The starting design is a helical minibinder of 69 residues that lies across several strands and a loop of its target, the putative septation protein SpoVG from Aquificota. Every structure and binding outcome described here is predicted by computation, not measured.

The target sequence is: MKITDVKIYPFDTGRIGGRVRAVADITIEDTFIIKGIKLVESKHGGLFITFPKKMSSKGVYVDIIQSLDNDFTEQVRRAVVDKYKEIMGIE

The starting binder is: ESIIDDFFSDRMLRVMREMFGENGDRAFRQFRRMARAAMEAAGASDSSDSEEIFNIIMNAFDNFMAQNQ

Predicted starting complex, target first:
């Protein structure tokens, strides 16, 4: 499965003490867009992604999209991180 | 609330415009409204722990996105 576009929206929550750095929309096979992926900085300095969530009828947050393939999850993370670094001018 | 006002800056409005196009201004106002309501419901204020404030706002964002997808 191929990621065919990545859009990054700098969404820095640092001013409120958060570690979210951006929101990302990814396009898969020019066919599906997953909107609202968050790029998050870990306490250890690494960057990871979280998939979109919603509040369930039971009051807990659940993912509305899950990757069943860790290799694909890493592909998404890499694509988002690479695009974020490109837009922010980080090498 | 100064923290909410600081977060919902002109920069955030620009982000919302990029994300939602012609609906960006409405999206910004709706997200801000939902964030303020979530803070009030939690009894949170500018003196609250920053992680609590962040979680409240990001949960509001997730709910906002779910309504606007």
């Amino acid at each position: 499965m191929k990621i065919t576009d990545v859009k990054i929206y700098p969404f820095d929550t640092g001013r409120i003490g958060g570690r979210v750095r951006a929101v990302a929309d990814i396009t898969i096979e020019d066919t599906f867009i997953i909107k609202g992926i968050k790029l998050v900085e870990s306490k250890h300095g690494g960057l990871f992604i979280t998939f979109p969530k919603k509040m369930s009828s039971k009051g807990v947050y659940v993912d509305i999209i899950q990757s069943l393939d860790n290799d694909f999850t890493e592909q998404v993370r890499r694509a988002v991180v690479d695009k974020y670094k490109e837009i922010m001018g980080i090498e | 609330e100064s923290i909410i006002d600081d977060f919902f800056s002109d920069r955030m409005l620009r982000v919302m415009r990029e994300m939602f196009g012609e609906n960006g201004d409405r999206a910004f106002r709706q997200f801000r409204r939902m964030a303020r309501a979530a803070m009030e419901a939690a009894g949170a204020s500018d003196s609250s722990d920053s992680e609590e404030i962040f979680n409240i706002i990001m949960n509001a964002f997730d709910n906002f996105m779910a309504q606007n997808q």

The binder's Phe7, Met12, Phe31, Met58 and Phe61 gather around the target's Phe11. Farther along the same target loop, binder Phe54 covers Thr13, Ile16, Gly18 and Val20, and binder Asp6 forms a salt bridge with Arg15. On the strands, the binder's second helix meets target Tyr9, while its fourth reaches target Lys38, Lys53 and Tyr61. Each trial alters the current lead, initially this design, and is compared with it.

Is the variant with I3K and S50E predicted to bind less well than the current lead? No, about as well, and neither swap is kept. In the first helix, Lys3 only grazes the target's Ile16, as Ile3 does. In the fourth, Ser50 brushes target Ile16 and Gly17, while Glu50 rests against Gly17. These positions seem peripheral enough to accept charged side chains.

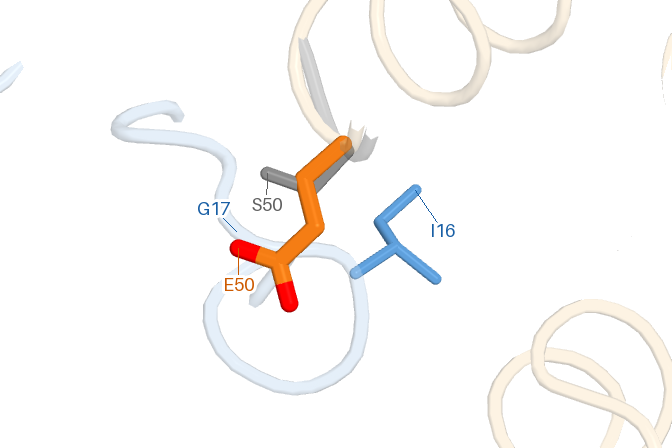
S50E is shown beside target Ile16 and Gly17, with the old side chain gray, the new one orange and target residues blue. Here and below, any dashes link polar atoms that lie close in one sampled model; a bond that most other predictions lack is treated as absent in the text.

Are I57N and F61I bad news for predicted binding? Yes, they are, and both are dropped. In the current lead's fourth helix, Ile57 touches target Ile16, and Phe61 lies against target Phe11, Val23 and Lys38. The variant cannot be placed reliably on the target. A loss of hydrophobic packing is a plausible cause, though neither swap can be blamed alone.

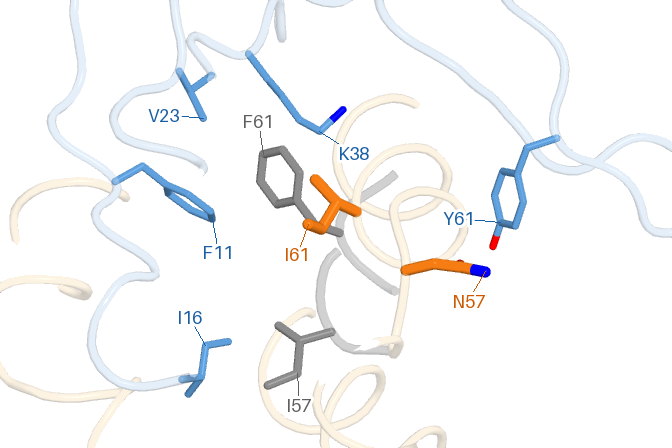
F61I and I57N are laid onto the earlier design's pose, near target Phe11, Ile16, Val23 and Lys38.

After M58S and D62W, is the binder expected to bind more or less avidly? Less avidly, it seems, so the current lead stands. Its Met58 contacts the target's Phe11 and Lys38, and its Asp62 forms a salt bridge with that lysine and touches target Lys53. The variant's position is uncertain, but serine lacks methionine's nonpolar reach and tryptophan has no charge to offer, so either could contribute.

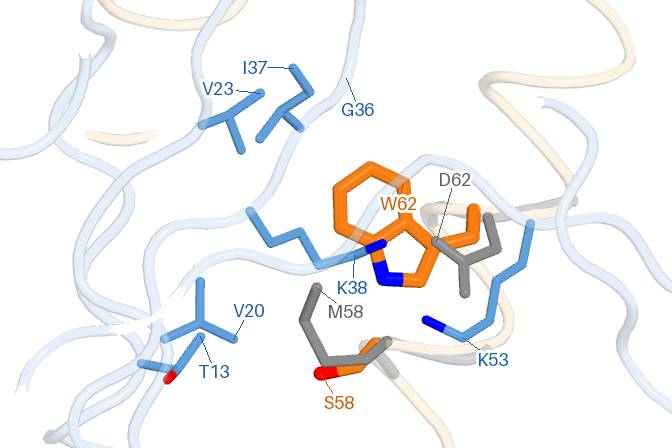
D62W and M58S are overlaid on the earlier pose, among target Val20, Val23, Lys38 and Lys53.

Does D6Y help or hurt predicted binding? It hurts, and Asp6 stays. Tyrosine cannot reproduce the salt bridge from this first-helix position to the target's Arg15. With no dependable model of the bound variant, however, the contacts cannot establish whether that is the cause.

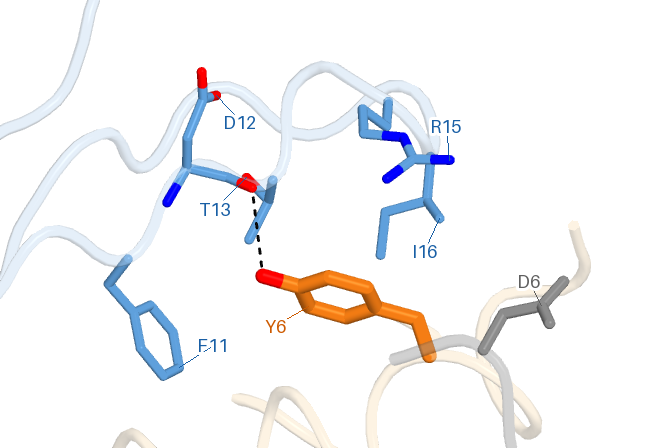
D6Y is shown with target Phe11, Asp12, Thr13, Arg15 and Ile16.

Is the variant with V15I and N63D modelled as binding less well? No, it is predicted to bind better, and it becomes the current lead. In the second helix, Val15 only skims target Tyr9, Pro10 and Phe11, whereas Ile15 settles against Phe11. In the fourth, Asp63 keeps asparagine's hydrogen bond and packing with target Tyr61. Elsewhere, binder Glu51 gains a salt bridge to target Arg19 and binder Met58 reaches target Val20, while binder Ile57 leaves target Ile16. The added negative charge may suit this lysine-rich part of the target, but the credit cannot be divided between the swaps.

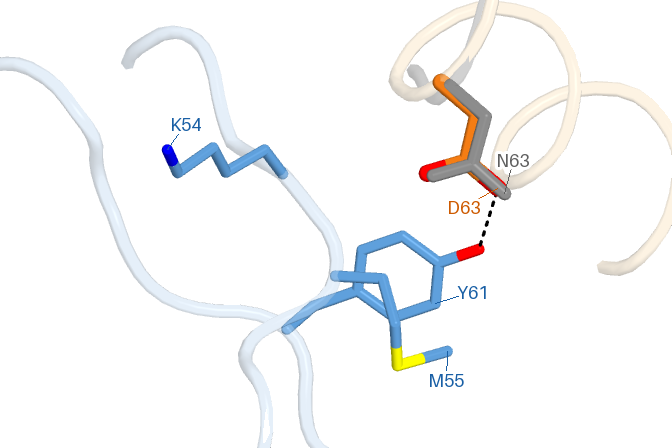
N63D is shown near target Lys54, Met55 and Tyr61.

Is F54E bad news for computed binding? No, it is very good news, and the swap is carried forward. In the current lead's fourth helix, Phe54 lies against target Ile16, Gly17 and Gly18. Glu54 touches target Thr13 and Gly18, and it hydrogen-bonds to Thr13 and to the backbone of target Arg19 and Val20. The likely gain is that a carboxylate can satisfy polar groups in the loop that a phenyl ring can only cover. The binder's Glu51 salt bridge disappears, but its Ile3 now meets target Ile16, its Ser50 bonds to that residue's backbone, and its Ile15 reaches target Pro10.

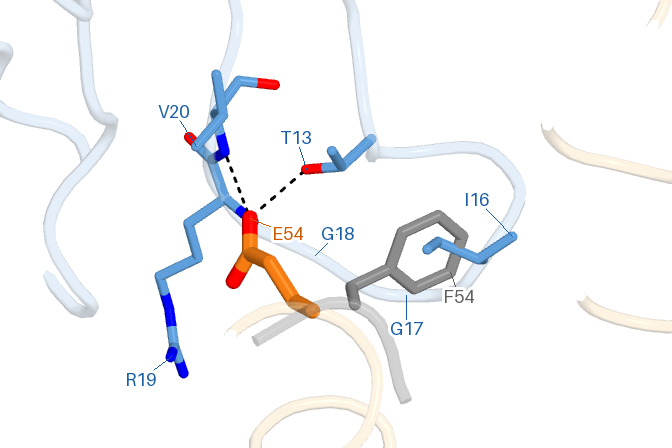
F54E is shown with target Thr13 and the loop from Ile16 to Val20.

After F7I and I15Y, is predicted binding more or less avid? Far less avid, it seems, and the pair is discarded. Binder Phe7 spans target Phe11, Thr13 and Ile16, but Ile7 misses Thr13. Binder Tyr15 keeps isoleucine's contact with target Pro10 and loses Phe11. The binder also shifts, gaining some contacts along its fourth helix while its Ile3 and Ser50 lose their hold on target Ile16. Either change of shape could spoil the fit around the loop.

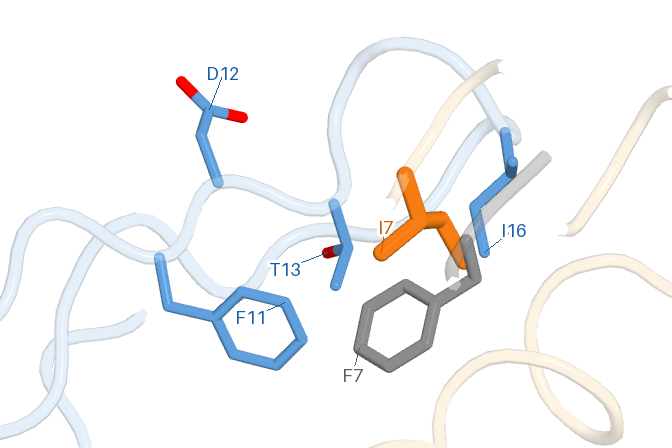
F7I is shown beside target Phe11, Asp12, Thr13 and Ile16.

Does M19Y help or hurt in the prediction? It hurts greatly, so Met19 remains. This second-helix methionine rests on the target's Tyr9. Tyrosine keeps that contact, adds target Lys7 and Ile8, and hydrogen-bonds to the Ile8 backbone. Yet the binder moves, and its Ile15, Glu18 and Asn59 lose their packing with target Phe11, Tyr9 and Tyr61, respectively. The larger ring seems to gain local contacts at the expense of the wider fit.

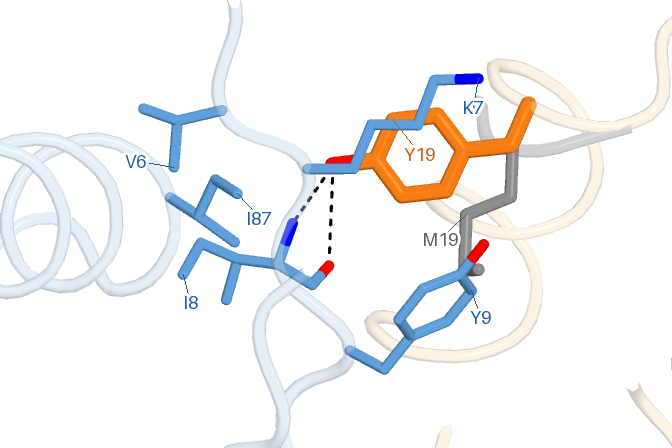
M19Y is shown near target Lys7, Ile8 and Tyr9, with the old binder laid onto the new pose.

Is the variant with D6Q and D63I expected to bind less well than the current lead? Yes, less well, and it is set aside. Binder Gln6 makes only glancing contact with target Arg15, as Asp6 does in the current lead. Binder Ile63 still touches target Tyr61 but loses aspartate's hydrogen bond to it. Losing that bond, or the negative charge at either position, may explain the decline.

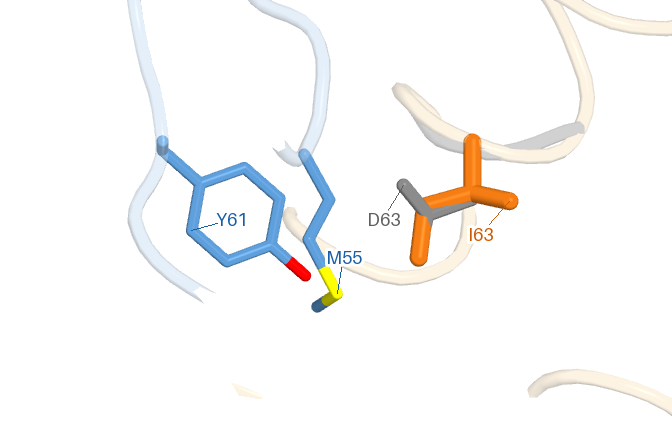
D63I is shown next to target Met55 and Tyr61.

Is S50A bad news for modelled binding? No, it is neither good nor bad, and Ser50 is retained. Alanine preserves the contact with target Gly17 but gives up serine's hydrogen bond to the backbone of target Ile16. That bond apparently contributes little, perhaps because water can replace it at the edge of the interface.

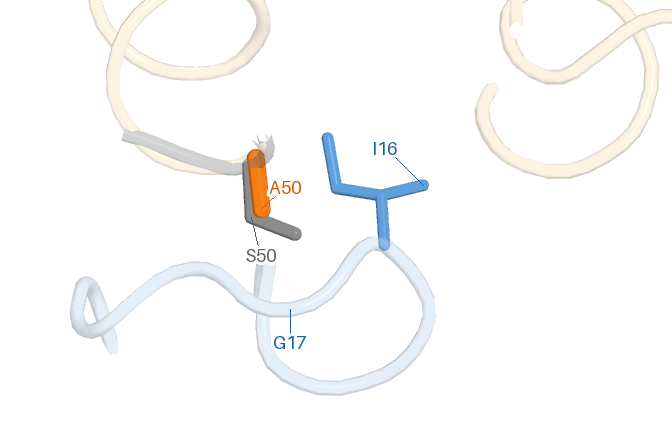
S50A is shown beside target Ile16 and Gly17.

After D6Y and I15V, is the binder predicted to bind more or less avidly? More avidly, it seems, and this variant becomes the current lead. Where binder Asp6 scarcely reaches target Arg15, Tyr6 lies against it and forms a hydrogen bond, and binder Ser9 gains a bond to the same arginine. Position 15 returns to valine and still contacts target Pro10 and Phe11. An aromatic ring can pair well with arginine's flat charged group, but D6Y alone fares worse in the starting design. Any benefit from it probably depends on the intervening swaps, perhaps on how Glu54 holds the loop, and I15V may also contribute.

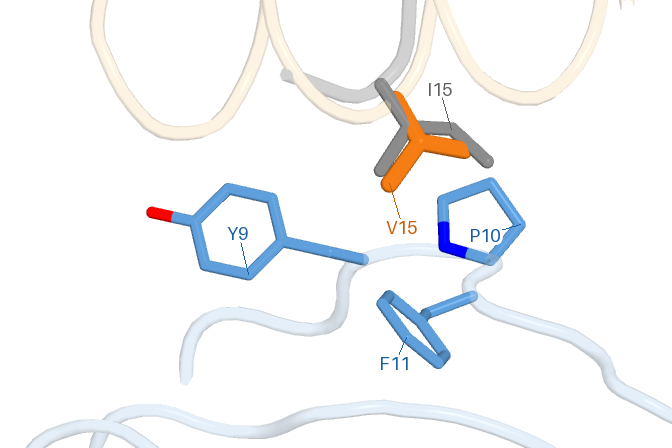
I15V is shown with target Tyr9, Pro10 and Phe11.

Does E18Y help or hurt computed binding? It does neither, so Glu18 stays. From the second helix, glutamate touches the target's Tyr9. Tyrosine also reaches target Lys7 and Pro10 and hydrogen-bonds to the lysine. These extra contacts bring no evident advantage, and the model does not show why.

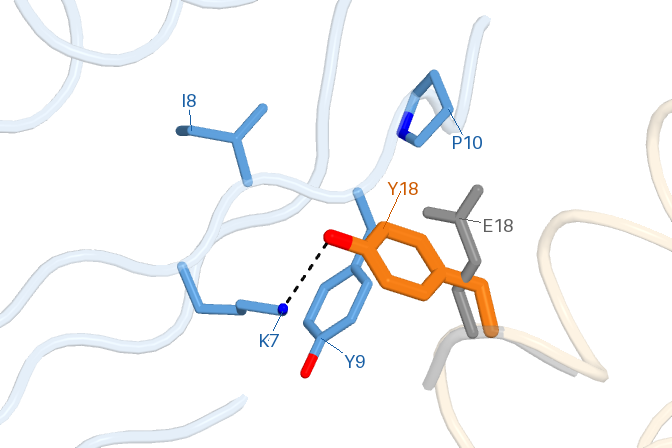
E18Y is shown alongside target Lys7, Ile8, Tyr9 and Pro10.

Is the E54M variant predicted to bind less well? Yes, far less well, and Glu54 is kept. Methionine touches target Thr13, Ile16 and Gly18 but loses glutamate's hydrogen bonds to Thr13 and the backbone of target Arg19 and Val20. Contacts near the binder's first helix also rearrange, with its Ser9 letting go of target Arg15. As with phenylalanine here, nonpolar contact seems a poor substitute for bonding to the loop.

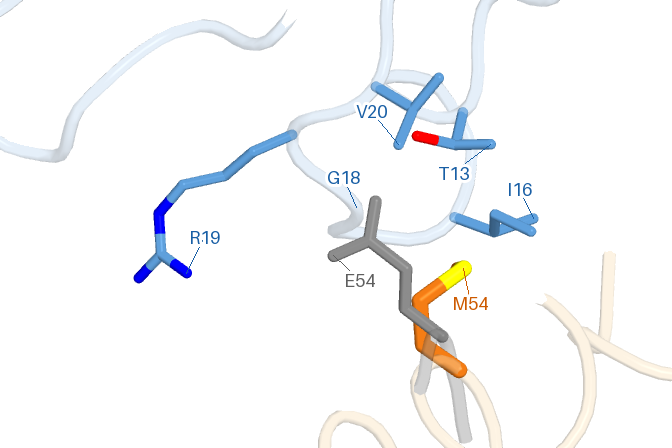
E54M is shown among target Thr13, Ile16, Gly18, Arg19 and Val20.

Are F7N and E18W bad news for expected binding? Yes, very bad news, and neither is adopted. In the current lead, Phe7 contacts target Phe11, Thr13 and Ile16, and Glu18 meets target Tyr9. No trustworthy bound arrangement emerges for the variant. Since position 18 tolerates tyrosine, the small polar asparagine in a hydrophobic site is the likelier cause, although tryptophan is not cleared.

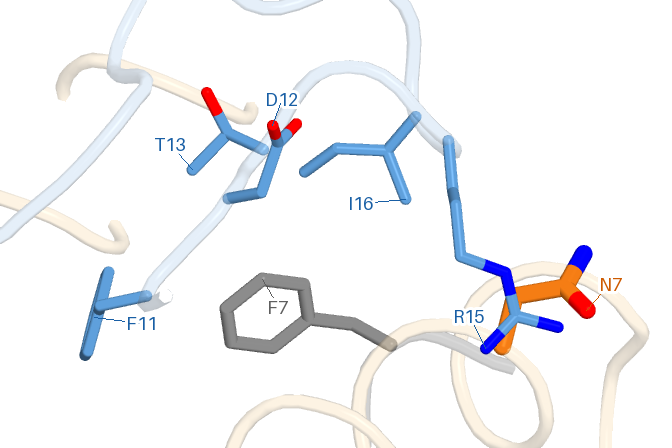
F7N is laid onto the earlier design's pose, near target Phe11, Thr13 and Ile16.

After F7V and V15L, is modelled binding more or less avid? Far less avid, it seems, and the current lead is unchanged. Binder Val7 keeps phenylalanine's contact with target Ile16 but loses Phe11 and Thr13. Binder Leu15 merely brushes target Pro10, whereas valine sits against both Pro10 and Phe11. Both swaps withdraw packing from the target's Phe11, which plausibly explains the drop.

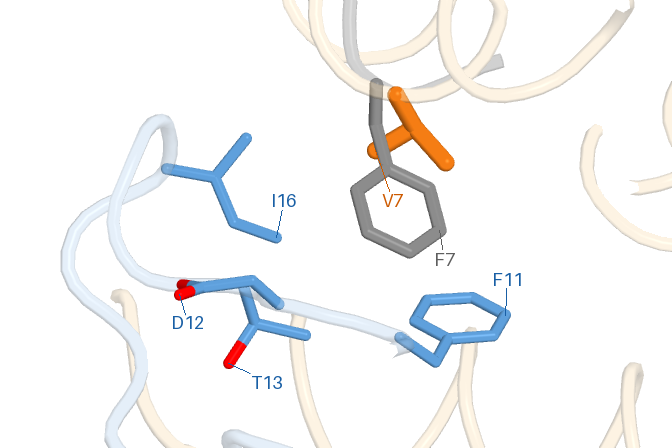
F7V is shown with target Phe11, Asp12, Thr13 and Ile16.

Does E54H help or hurt predicted binding? It hurts badly and is dropped. Histidine still touches target Thr13 and Gly18, but it makes none of glutamate's hydrogen bonds, and binder Ser50 loses hold of target Gly17. Polarity alone appears insufficient. The loop probably prefers a carboxylate, whose oxygens readily accept bonds from a hydroxyl and backbone amides.

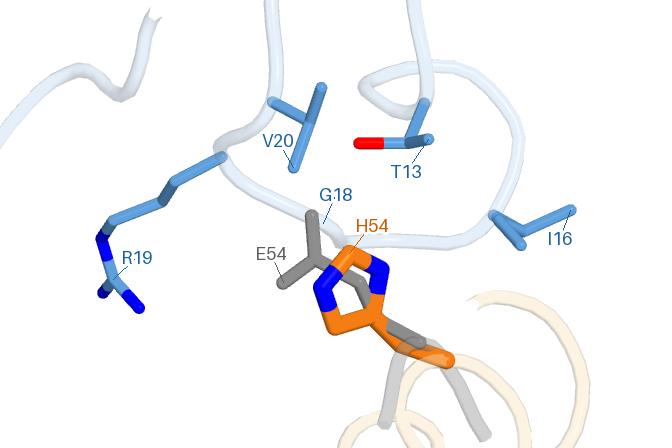
E54H is shown among target Thr13, Ile16, Gly18, Arg19 and Val20.

Is the variant with M12V and D62W computed to bind less well? Yes, far less well, and it is not kept. In the second helix, Met12 reaches the target's Phe11, but the shorter valine makes no consistent target contact. Binder Trp62 leans on target Gly36, giving up aspartate's salt bridge to target Lys38 and contact with Lys53. Binder Phe61 also parts from Lys38. Both lost packing and lost charge pairing could contribute.

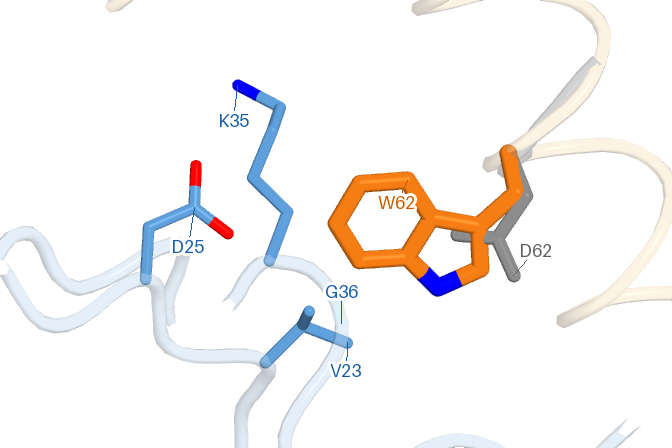
D62W is shown near target Val23, Asp25, Lys35 and Gly36, with the old binder laid onto the new pose.

The best design overall differs from the start by D6Y, F54E and N63D. It is predicted to bind far better, and its interface is modelled with confidence.

Its sequence is: ESIIDYFFSDRMLRVMREMFGENGDRAFRQFRRMARAAMEAAGASDSSDSEEIENIIMNAFDDFMAQNQ

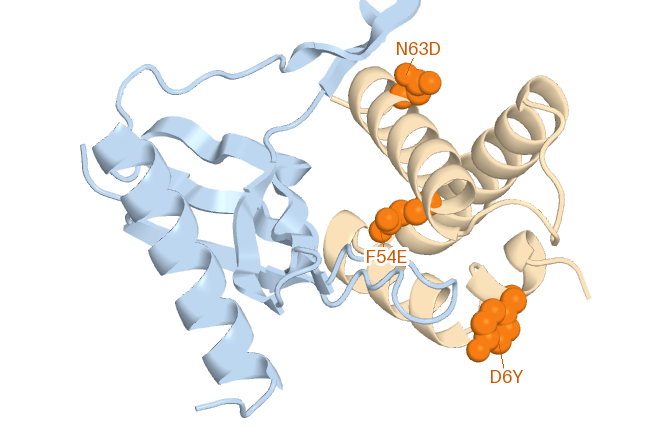
The whole final complex is shown with the target pale blue, the binder pale orange and the side chains that differ from the start as orange spheres.

Against this target, the predictions most clearly favor glutamate at binder position 54, bonding to target Thr13 and the backbone of Arg19 and Val20. Phenylalanine, methionine and histidine all fare far worse there. They also favor a hydrophobic enclosure for target Phe11, built from the binder's aromatic Phe7, Phe31 and Phe61, its flexible Met12 and Met58, and valine or isoleucine at position 15. On the strands, the preferred designs pair binder Asp62 with target Lys38 and binder Asp63 with target Tyr61. Support for the enclosure and these aspartates comes from modelled contacts and paired swaps, so each residue's share is uncertain. Binder Tyr6 appears to suit target Arg15, but only in a compatible background.

Binder positions 3, 18 and 50 tolerate the swaps tried without a predicted gain. The predictions argue against shrinking the side chains around target Phe11, trading the interface carboxylates at binder positions 54, 62 and 63 for nonpolar groups, or replacing binder Met19 with a bulky tyrosine that adds local contacts while displacing the rest of the binder.